# Editing a minibinder against a Flavobacterium HRDC domain-containing protein

The target, an HRDC domain-containing protein from Flavobacterium: MNVKHFRVRVSGEHLQNDQNAINQFLNEVTVQKTATNFIAGMIDYWSVLVFYEPKILKPRESKESEKVSVLNYDELSQEEKNTLSSLKSWRTEKSSKLGLPQYMICHNSELMTIAKIRPHSIDELKRIKGFGENKISRYGNDIISLLQAS

The starting design, a 79-residue minibinder: SEEDLDALFSLMKEVVAAMKQNEPDGEGVRDALDDLVEAVKYMGLSFEEFVRLFLYYLRKNPAKGVDVDEIFRRVKRQL

Folding the sequences together gives this model.
Amino acid sequence: MNVKHFRVRVSGEHLQNDQNAINQFLNEVTVQKTATNFIAGMIDYWSVLVFYEPKILKPRESKESEKVSVLNYDELSQEEKNTLSSLKSWRTEKSSKLGLPQYMICHNSELMTIAKIRPHSIDELKRIKGFGENKISRYGNDIISLLQAS
Amino acid sequence: SEEDLDALFSLMKEVVAAMKQNEPDGEGVRDALDDLVEAVKYMGLSFEEFVRLFLYYLRKNPAKGVDVDEIFRRVKRQL
């Protein structure tokens, strides 16, 4: 078990930088627990101890994910393939409107999984591998609306 | 960046998985390769840099029964 100390000053000019430093570190490790105290003085700040273990960042997502992934195109029915085509058209429109590459909106594998599962609600989108809170917040309503209309 | 590399490795994993589960020239493999090629272009990677990163990925994530040379040929052709 390892420990690292951070100071997060509550001043507006320092707060974002201090938060960025701790957030960057949190992305590099597996946090086991934290301990925080507010320290009042000439400069007010949060004293933060982070108890951690190293993590393997690069090629792995969580092994314990119960999220669903569909990768075999031939397992899709014709109706599901039609749904996939509609989703690809939606992604093309979003890509053009937002100026983002298509894979940053949704991977083809994620669209295939959506077409197979046909989620009825935002909560069911959470079952899809690669669909975190950011993608759900940005695209979830569009996807659910598209599936309801088809 | 490190987030860009994580995204690239995720797409490599999808290509390997697609090749295991689909016909080599099927829509599933083509879709996975399209995503990967788009990421390689967006990150500004040369083909040689891509190959080095993919071989690094494969050293940690062996891909038994997958035609890796075919992946490289198809990516090179689209770059």
């Amino acid at each position: 078990m390892n420990v690292k100390h951070f100071r997060v000053r509550v001043s507006g000019e320092h707060l974002q930088n201090d938060q960025n430093a701790i957030n960057q570190f949190l992305n590099e490790v597996t946090v086991q627990k934290t301990a925080t105290n507010f320290i009042a003085g000439m400069i007010d700040y949060w004293s933060v101890l982070v108890f951690y273990e190293p993590k393997i960042l690069k090629p792995r997502e969580s092994k314990e994910s119960e999220k669903v992934s569909v990768l075999n195109y031939d397992e899709l029915s014709q109706e599901e393939k039609n749904t996939l085509s509609s989703l690809k058209s939606w992604r093309t429109e979003k890509s053009s409107k937002l100026g983002l590459p298509q894979y940053m909106i949704c991977h083809n594998s994620e669209l295939m999984t959506i077409a197979k599962i046909r989620p009825h609600s935002i909560d069911e989108l959470k079952r899809i591998k690669g669909f975190g809170e950011n993608k759900i917040s940005r695209y979830g309503n569009d996807i659910i609306s598209l599936l309801q209309a088809s | 960046s490190e987030e860009d590399l994580d995204a690239l490795f995720s797409l490599m994993k999808e290509v390997v998985a697609a090749m295991k589960q689909n016909e080599p020239d099927g829509e599933g493999v083509r879709d996975a390769l399209d995503d990967l090629v788009e990421a390689v272009k967006y990150m500004g990677l040369s083909f040689e840099e891509f190959v080095r990163l993919f071989l690094y990925y494969l050293r940690k994530n062996p891909a038994k029964g997958v035609d890796v040379d075919e992946i490289f040929r198809r990516v090179k052709r689209q770059l």

The site runs from target Leu71, Asn72 and Tyr73, past Lys88 and Arg91, to the stretch from Pro101 to Ser109. The binder meets it with its first two helices and the loop between them.

All structures and outcomes here are computed rather than measured, with each effect drawn from a comparison of predicted interfaces. Each mutant is made from and compared with the incumbent, the best design so far. Edited residues always belong to the binder.

## Leu11→Thr, Glu27→Arg and Glu38→Val

Leu11 in helix 1 rests against target Tyr103 and His107. In helix 2, Glu27 touches target Tyr73, while Glu38 lies along target Pro101 to Tyr103 and hydrogen-bonds to that backbone. Under these edits, predicted affinity drops sharply.

No reliable pose emerges, and the starting design stays. Valine's side chain cannot form hydrogen bonds, a plausible cost, though any of the edits could contribute.

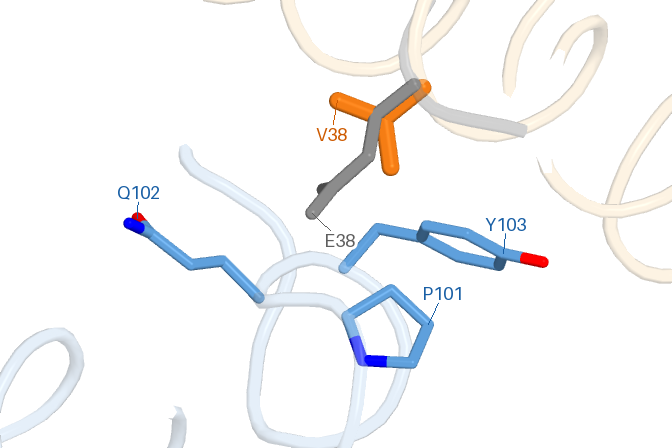
Glu38→Val, overlaid on the earlier pose near target Pro101, Gln102 and Tyr103, with the old side chain gray, the new one orange and target residues blue. The close-ups each come from a single predicted structure, whose polar contacts are dashed; only those that persist from model to model count as bonds in the text.

## Asp6→Gly, Asn22→Gln and Ala39→Ile

Asp6 in helix 1 has no lasting contact, loop residue Asn22 hydrogen-bonds to the backbone of target Leu71 and Tyr73, and Ala39 in helix 2 touches target Tyr103. So edited, the binder is predicted to bind far less strongly.

Its placement becomes uncertain. Glutamine may overreach, isoleucine may crowd the tyrosine, or glycine may loosen the helix.

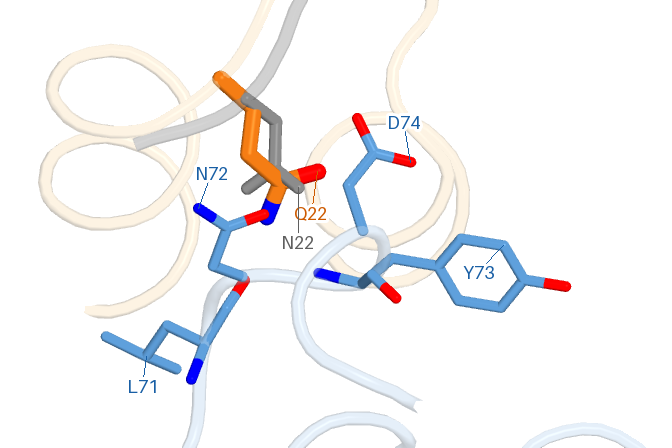
Asn22→Gln, overlaid on the earlier pose near target Leu71 to Asp74.

## Asp31→Leu

Asp31 in helix 2 forms a salt bridge with target Lys88 and meets target Asn108 through packing and a backbone hydrogen bond. With leucine, the modelled complex seems more tightly bound.

The pose shifts, and Leu31 keeps the contacts with target Asn108 while reaching target Tyr73 and Met112. Covering these hydrophobic side chains is probably worth more than the salt bridge. This mutant becomes the incumbent.

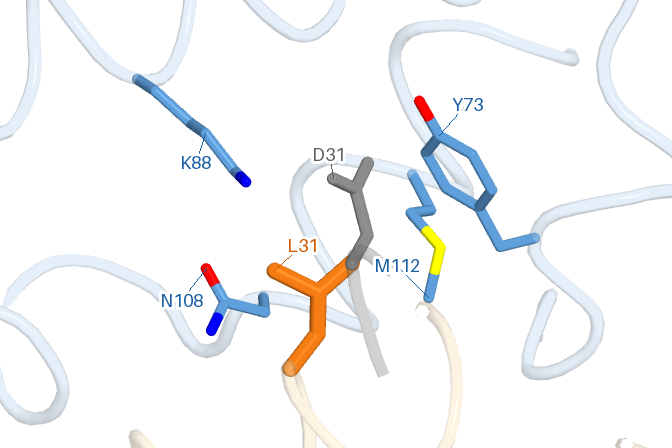
Asp31→Leu with target Tyr73, Lys88, Asn108 and Met112.

## Asp4→Tyr, Glu27→Asn and Glu38→Phe

Asp4 in helix 1 grazes target Met104, Glu27 leans on target Tyr73, and Glu38 bonds to the backbone of target Gln102 and Tyr103. Under these edits, computed affinity falls steeply.

There is no dependable pose to inspect. Losing the Glu38 carboxylate is a reasonable suspect, but this mutant does not isolate it.

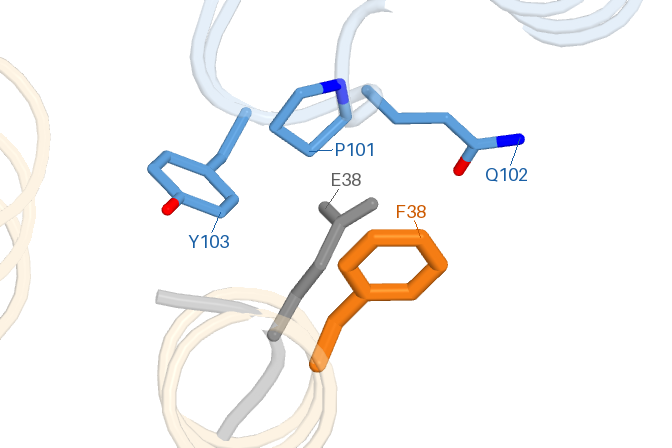
Glu38→Phe with target Pro101, Gln102 and Tyr103.

## Ser1→His and Leu11→Phe

Ser1, at the binder's tip, has no regular partner, while Leu11 sits against target Tyr103 and His107. With both replaced, the binder is expected to bind less strongly.

His1 stays free and Phe11 keeps the same neighbours, but the pose moves. Binder Glu14 loses its hold on target His107, and binder Asn22 no longer packs against target Asn72. The larger ring may displace helix 1.

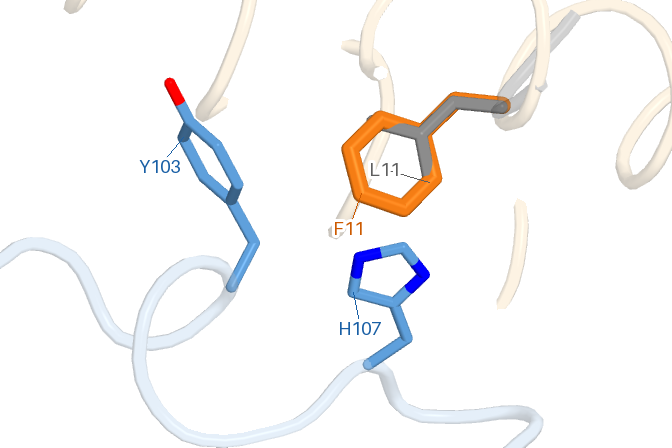
Leu11→Phe near target Tyr103 and His107, with the old binder overlaid on the new pose.

## Glu14→Asp, Gln21→Asn and Leu31→Asp

In helix 1, Glu14 hydrogen-bonds to target His107 and Ser109, and Gln21 touches target Leu71 and makes a backbone hydrogen bond to target Asn72. Leu31 covers target Tyr73, Asn108 and Met112. With these edits, the predicted complex seems more loosely bound.

In a shifted pose, Asp14 and Asn21 keep their hydrogen bonds, and binder Asp31 and Glu27 both pair with target Lys88. These salt bridges apparently fail to replace the leucine's packing, although the shortened helix 1 side chains may also matter.

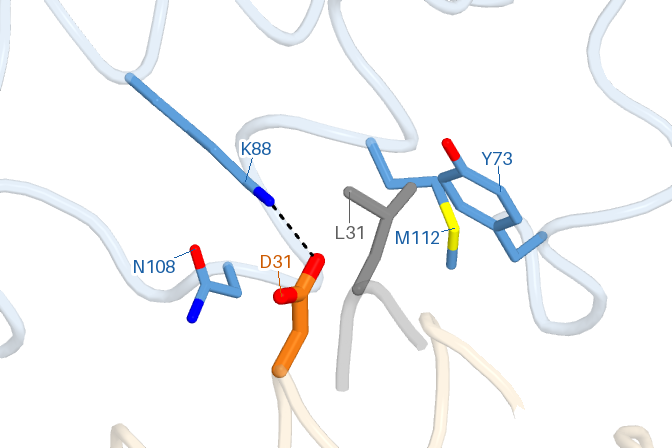
Leu31→Asp with target Tyr73, Lys88, Asn108 and Met112.

## Glu14→Arg, Gln21→Leu and Tyr42→Gln

Glu14 engages target His107 and Ser109, Gln21 meets target Leu71 and Asn72, and Tyr42 in helix 2 lies over target Pro101 and Met104. Under these edits, predicted affinity moves far downward.

The binder finds no convincing position. Arginine may be unable to reproduce the glutamate's hydrogen bonds, and glutamine gives up an aromatic surface, but the effects cannot be separated.

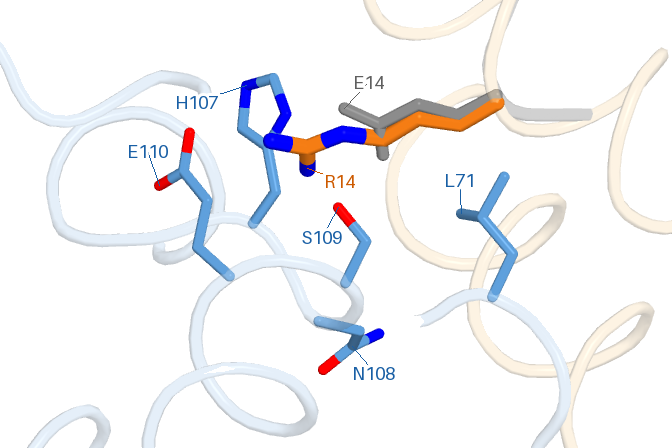
Glu14→Arg, overlaid on the earlier pose near target Leu71 and His107 to Glu110.

## Glu27→Leu

Glu27 rests against target Tyr73. With leucine in its place, the binder is predicted to bind less strongly.

Leu27 touches the same tyrosine, so the contacts do not explain the loss. Negative charge may be useful this close to target Lys88.

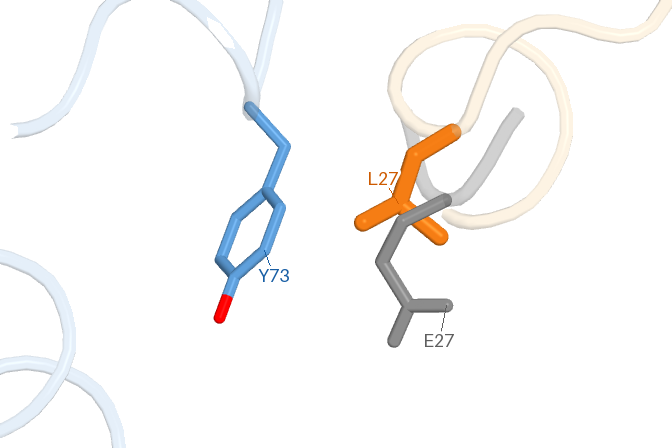
Glu27→Leu with target Tyr73.

## Ser1→Asn and Asp35→Thr

Ser1 makes no consistent contact. Asp35 in helix 2 nestles among target Tyr103, His107 and Asn108, hydrogen-bonding to the backbone and side chain of the last. With these edits, the modelled complex seems much more loosely bound.

The pose is unresolved. Position 35 is the likelier cause, since a branched side chain with a hydroxyl is a poor substitute for a carboxylate.

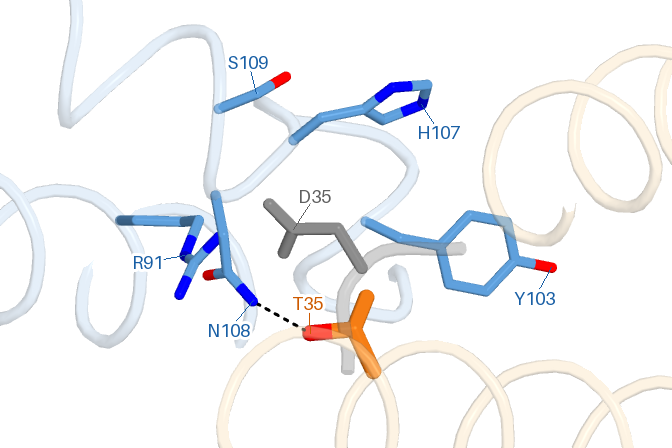
Asp35→Thr with target Arg91, Tyr103 and His107 to Ser109.

## Glu2→Gln and Ser10→Glu

Both positions lie in helix 1, where Glu2 has no stable partner and Ser10 only brushes target His107. Under these edits, computed affinity moves upward.

The pose shifts, with Gln2 still free and Glu10 grazing target His107 and Lys129. Attraction to the lysine may help, but such faint contacts do not settle the cause. Both edits join Leu31 in the incumbent.

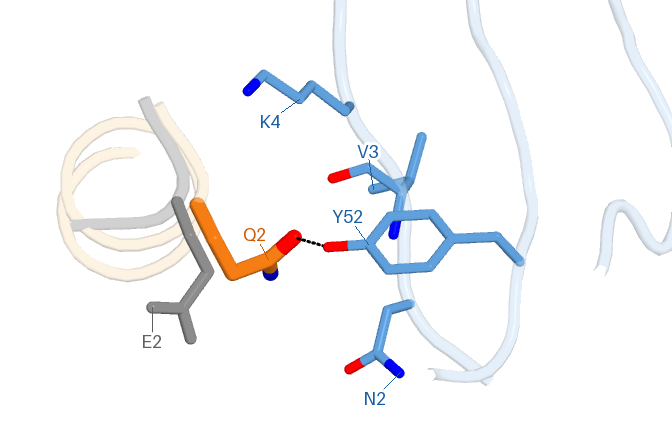
Glu2→Gln with target Asn2, Val3, Lys4 and Tyr52, the old binder overlaid on the new pose.

## Ala7→Thr and Phe9→Tyr

In helix 1, Ala7 lightly touches target Tyr103, and Phe9 has no lasting contact. So edited, the binder is expected to bind about as strongly as before.

Thr7 now sits against target Tyr103, while Tyr9 remains unengaged. The added packing brings no evident benefit, and the incumbent stays.

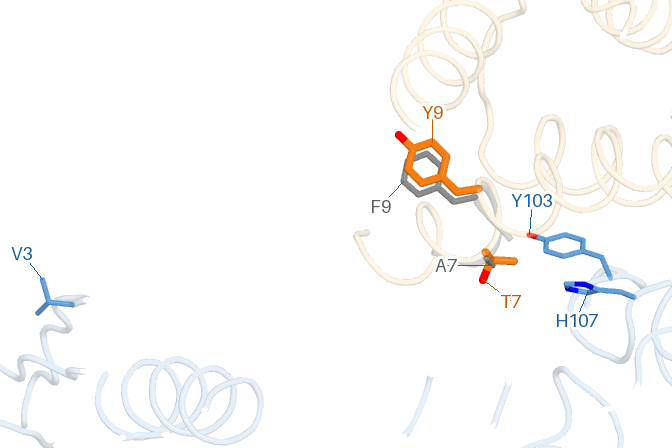
Ala7→Thr and Phe9→Tyr with target Val3, Tyr103 and His107.

## Glu38→Phe

Glu38 lies along target Pro101 to Tyr103 and hydrogen-bonds to the backbone of target Gln102 and Tyr103. With this edit alone, the predicted complex seems far more loosely bound.

Phe38 keeps the packing but loses those bonds. As the pose shifts, binder Gln21 and Asn22 lose hydrogen bonds to target Asn72 and Tyr73, and a salt bridge from binder Asp35 to target Arg91 does not compensate. Glutamate probably caps the exposed backbone amides at the start of a target helix, which a nonpolar side chain cannot do.

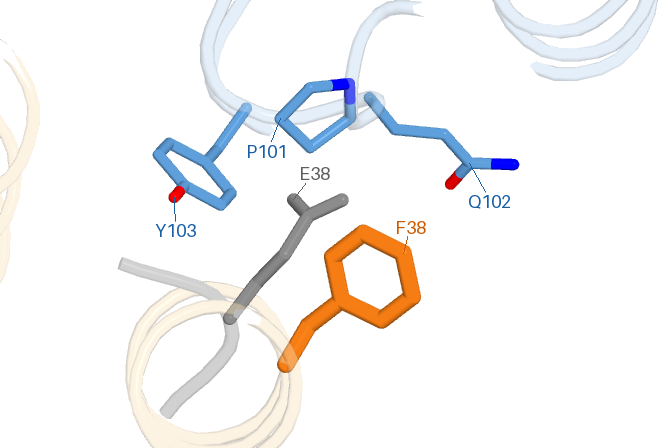
Glu38→Phe beside target Pro101, Gln102 and Tyr103.

## Gln21→Met

Gln21 touches target Leu71 and makes a backbone hydrogen bond to target Asn72. Under this edit, predicted affinity hardly moves.

Met21 keeps the bond and leans on target Asn72, while binder Asn22 and Leu31 lose packing with target Asn72 and Met112, respectively. A backbone bond may depend little on the side chain. The incumbent keeps Gln21.

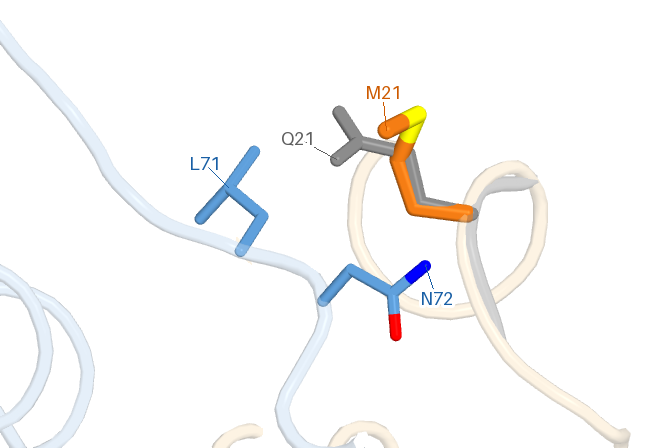
Gln21→Met near target Leu71 and Asn72, with the old binder overlaid on the new pose.

## Gln2→Val, Leu31→Thr and Ser46→Tyr

Gln2 and loop residue Ser46 have no regular partners, whereas Leu31 contacts target Tyr73, Asn108 and Met112. With these replaced, the binder is predicted to bind much less strongly.

No trustworthy pose results. Threonine is probably too short and polar for the leucine's patch, although the other edits may contribute.

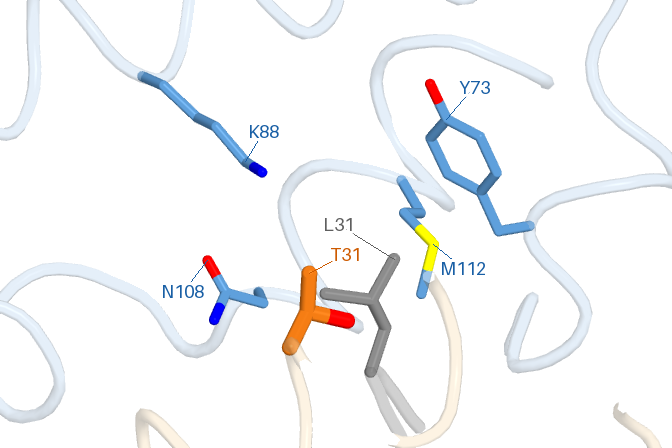
Leu31→Thr with target Tyr73, Lys88, Asn108 and Met112.

## Asp34→Gln and Ala39→Phe

In helix 2, Asp34 skims target Asn108 and Ala39 sits against target Tyr103. With these edits, the modelled complex seems far looser.

The binding geometry is uncertain. As with the earlier isoleucine, bulk at position 39 may collide with the tyrosine, but neither replacement is tested alone.

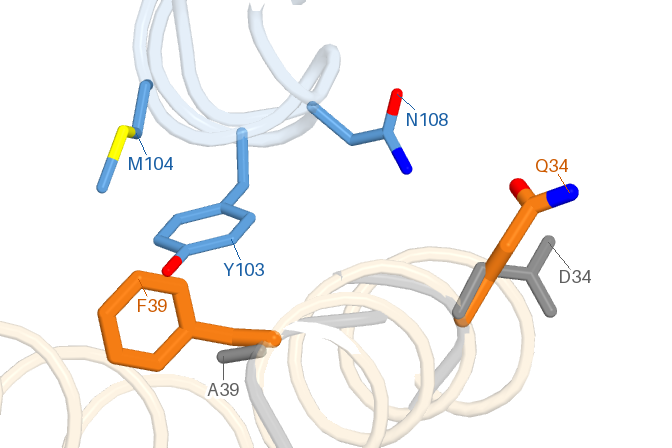
Ala39→Phe and Asp34→Gln, overlaid on the earlier pose near target Tyr103, Met104 and Asn108.

## Leu31→Thr, Glu49→Tyr and Arg52→Leu

Leu31 lies against target Tyr73, Asn108 and Met112, while Glu49 and Arg52 in helix 3 make no persistent contact. Under these edits, computed affinity falls sharply.

The binder cannot be placed reliably. A similar loss with different companion edits strengthens the case against Thr31, though the helix 3 changes could also disturb the fold.

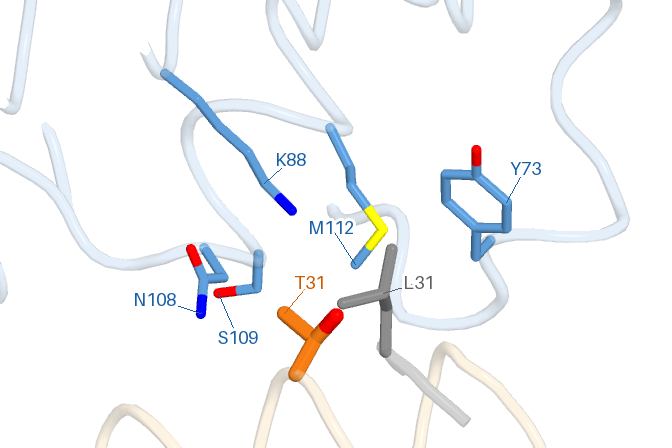
Leu31→Thr with target Tyr73, Lys88, Asn108, Ser109 and Met112.

## Glu27→Arg and Leu31→Ala

Both old residues touch target Tyr73, and Leu31 also reaches target Asn108 and Met112. So edited, the binder is expected to bind far less strongly.

No clear pose appears. Alanine likely leaves the hydrophobic patch uncovered, and arginine may be repelled by target Lys88.

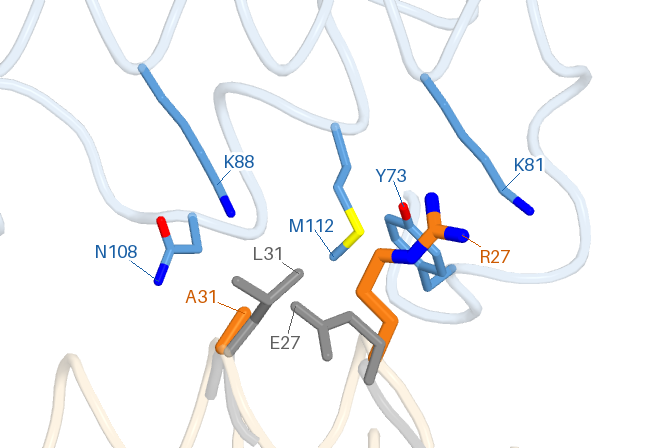
Leu31→Ala and Glu27→Arg, overlaid on the earlier pose near target Tyr73, Lys81, Lys88, Asn108 and Met112.

## Phe9→Tyr, Lys13→Arg and Lys60→Glu

Lys13 in helix 1 sits near the like charge of target Lys129. Neither Phe9 nor Lys60, in helix 3, has a lasting contact. With these edits, the predicted complex seems more tightly bound.

Arg13 packs against target Lys129 despite their shared charge, while Tyr9 and Glu60 stay unengaged. Binder Glu14 comes near the like-charged target Glu110, and binder Gln21 leaves target Leu71. The new packing may help, as may a more negative binder facing a site with several basic residues, but no edit is isolated. All three enter the incumbent.

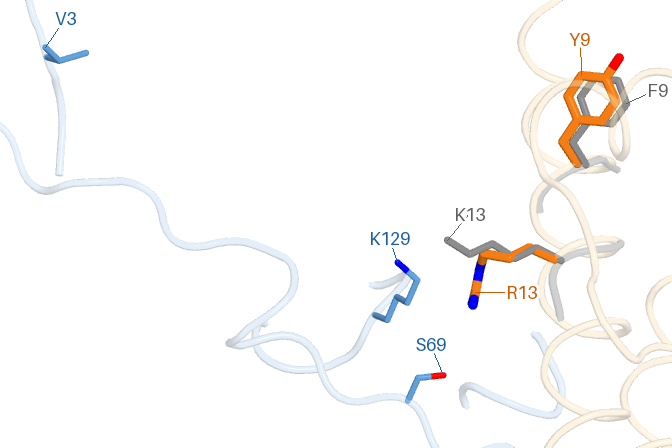
Lys13→Arg and Phe9→Tyr with target Val3, Ser69 and Lys129.

## Asp35→Thr

Asp35 touches target Tyr103 and His107 and hydrogen-bonds to target Asn108. Under this single edit, predicted affinity drops steeply.

No reliable pose remains, and the incumbent stands. Threonine alone is enough to cause the loss, probably because it cannot engage both the backbone and the side chain of target Asn108.

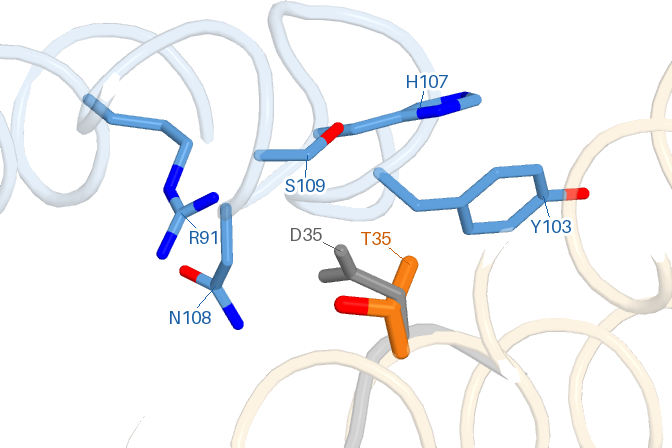
Asp35→Thr, overlaid on the earlier pose near target Arg91, Tyr103 and His107 to Ser109.

## The resulting design and what the target wants

The best design overall: SQEDLDALYELMREVVAAMKQNEPDGEGVRLALDDLVEAVKYMGLSFEEFVRLFLYYLRENPAKGVDVDEIFRRVKRQL

It carries Glu2→Gln, Phe9→Tyr, Ser10→Glu, Lys13→Arg, Asp31→Leu and Lys60→Glu. Its interface is modelled with confidence, and it is predicted to bind far more strongly than the starting design.

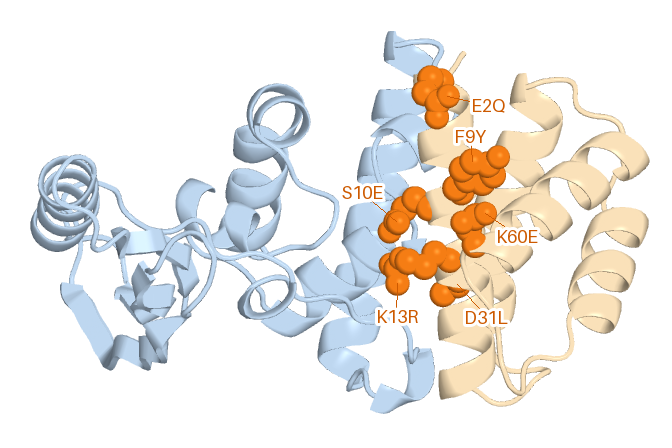
The whole final complex, with the target pale blue, the binder pale orange and side chains that differ from the start as orange spheres.

The predictions favor a binder whose second helix combines hydrophobic packing with precisely placed carboxylates. Leu31 covers target Tyr73 and Met112, Asp35 hydrogen-bonds to target Asn108, and Glu38 meets the backbone of target Gln102 and Tyr103. Single edits support each of these choices, as well as glutamate over leucine at binder position 27.

With less certainty, because the evidence comes from combined edits, they favor a small Ala39 and a medium-sized Leu11 against target Tyr103, an acid at position 14 for target His107 and Ser109, Asn22 along the backbone of target Leu71 and Tyr73, and an aromatic Tyr42 over target Pro101 and Met104. Binder Glu10 and Arg13, near target Lys129, are worth keeping with their companion edits, and binder position 21 tolerates methionine.

The predictions disfavor threonine at binder position 35, nonpolar side chains at 38, short or polar ones at 31, and probably extra bulk at 11 or 39 and positive charge at 27. Added hydrophobic surface appears useful where it reaches new nonpolar partners, and costly where it replaces hydrogen bonds to the target's backbone.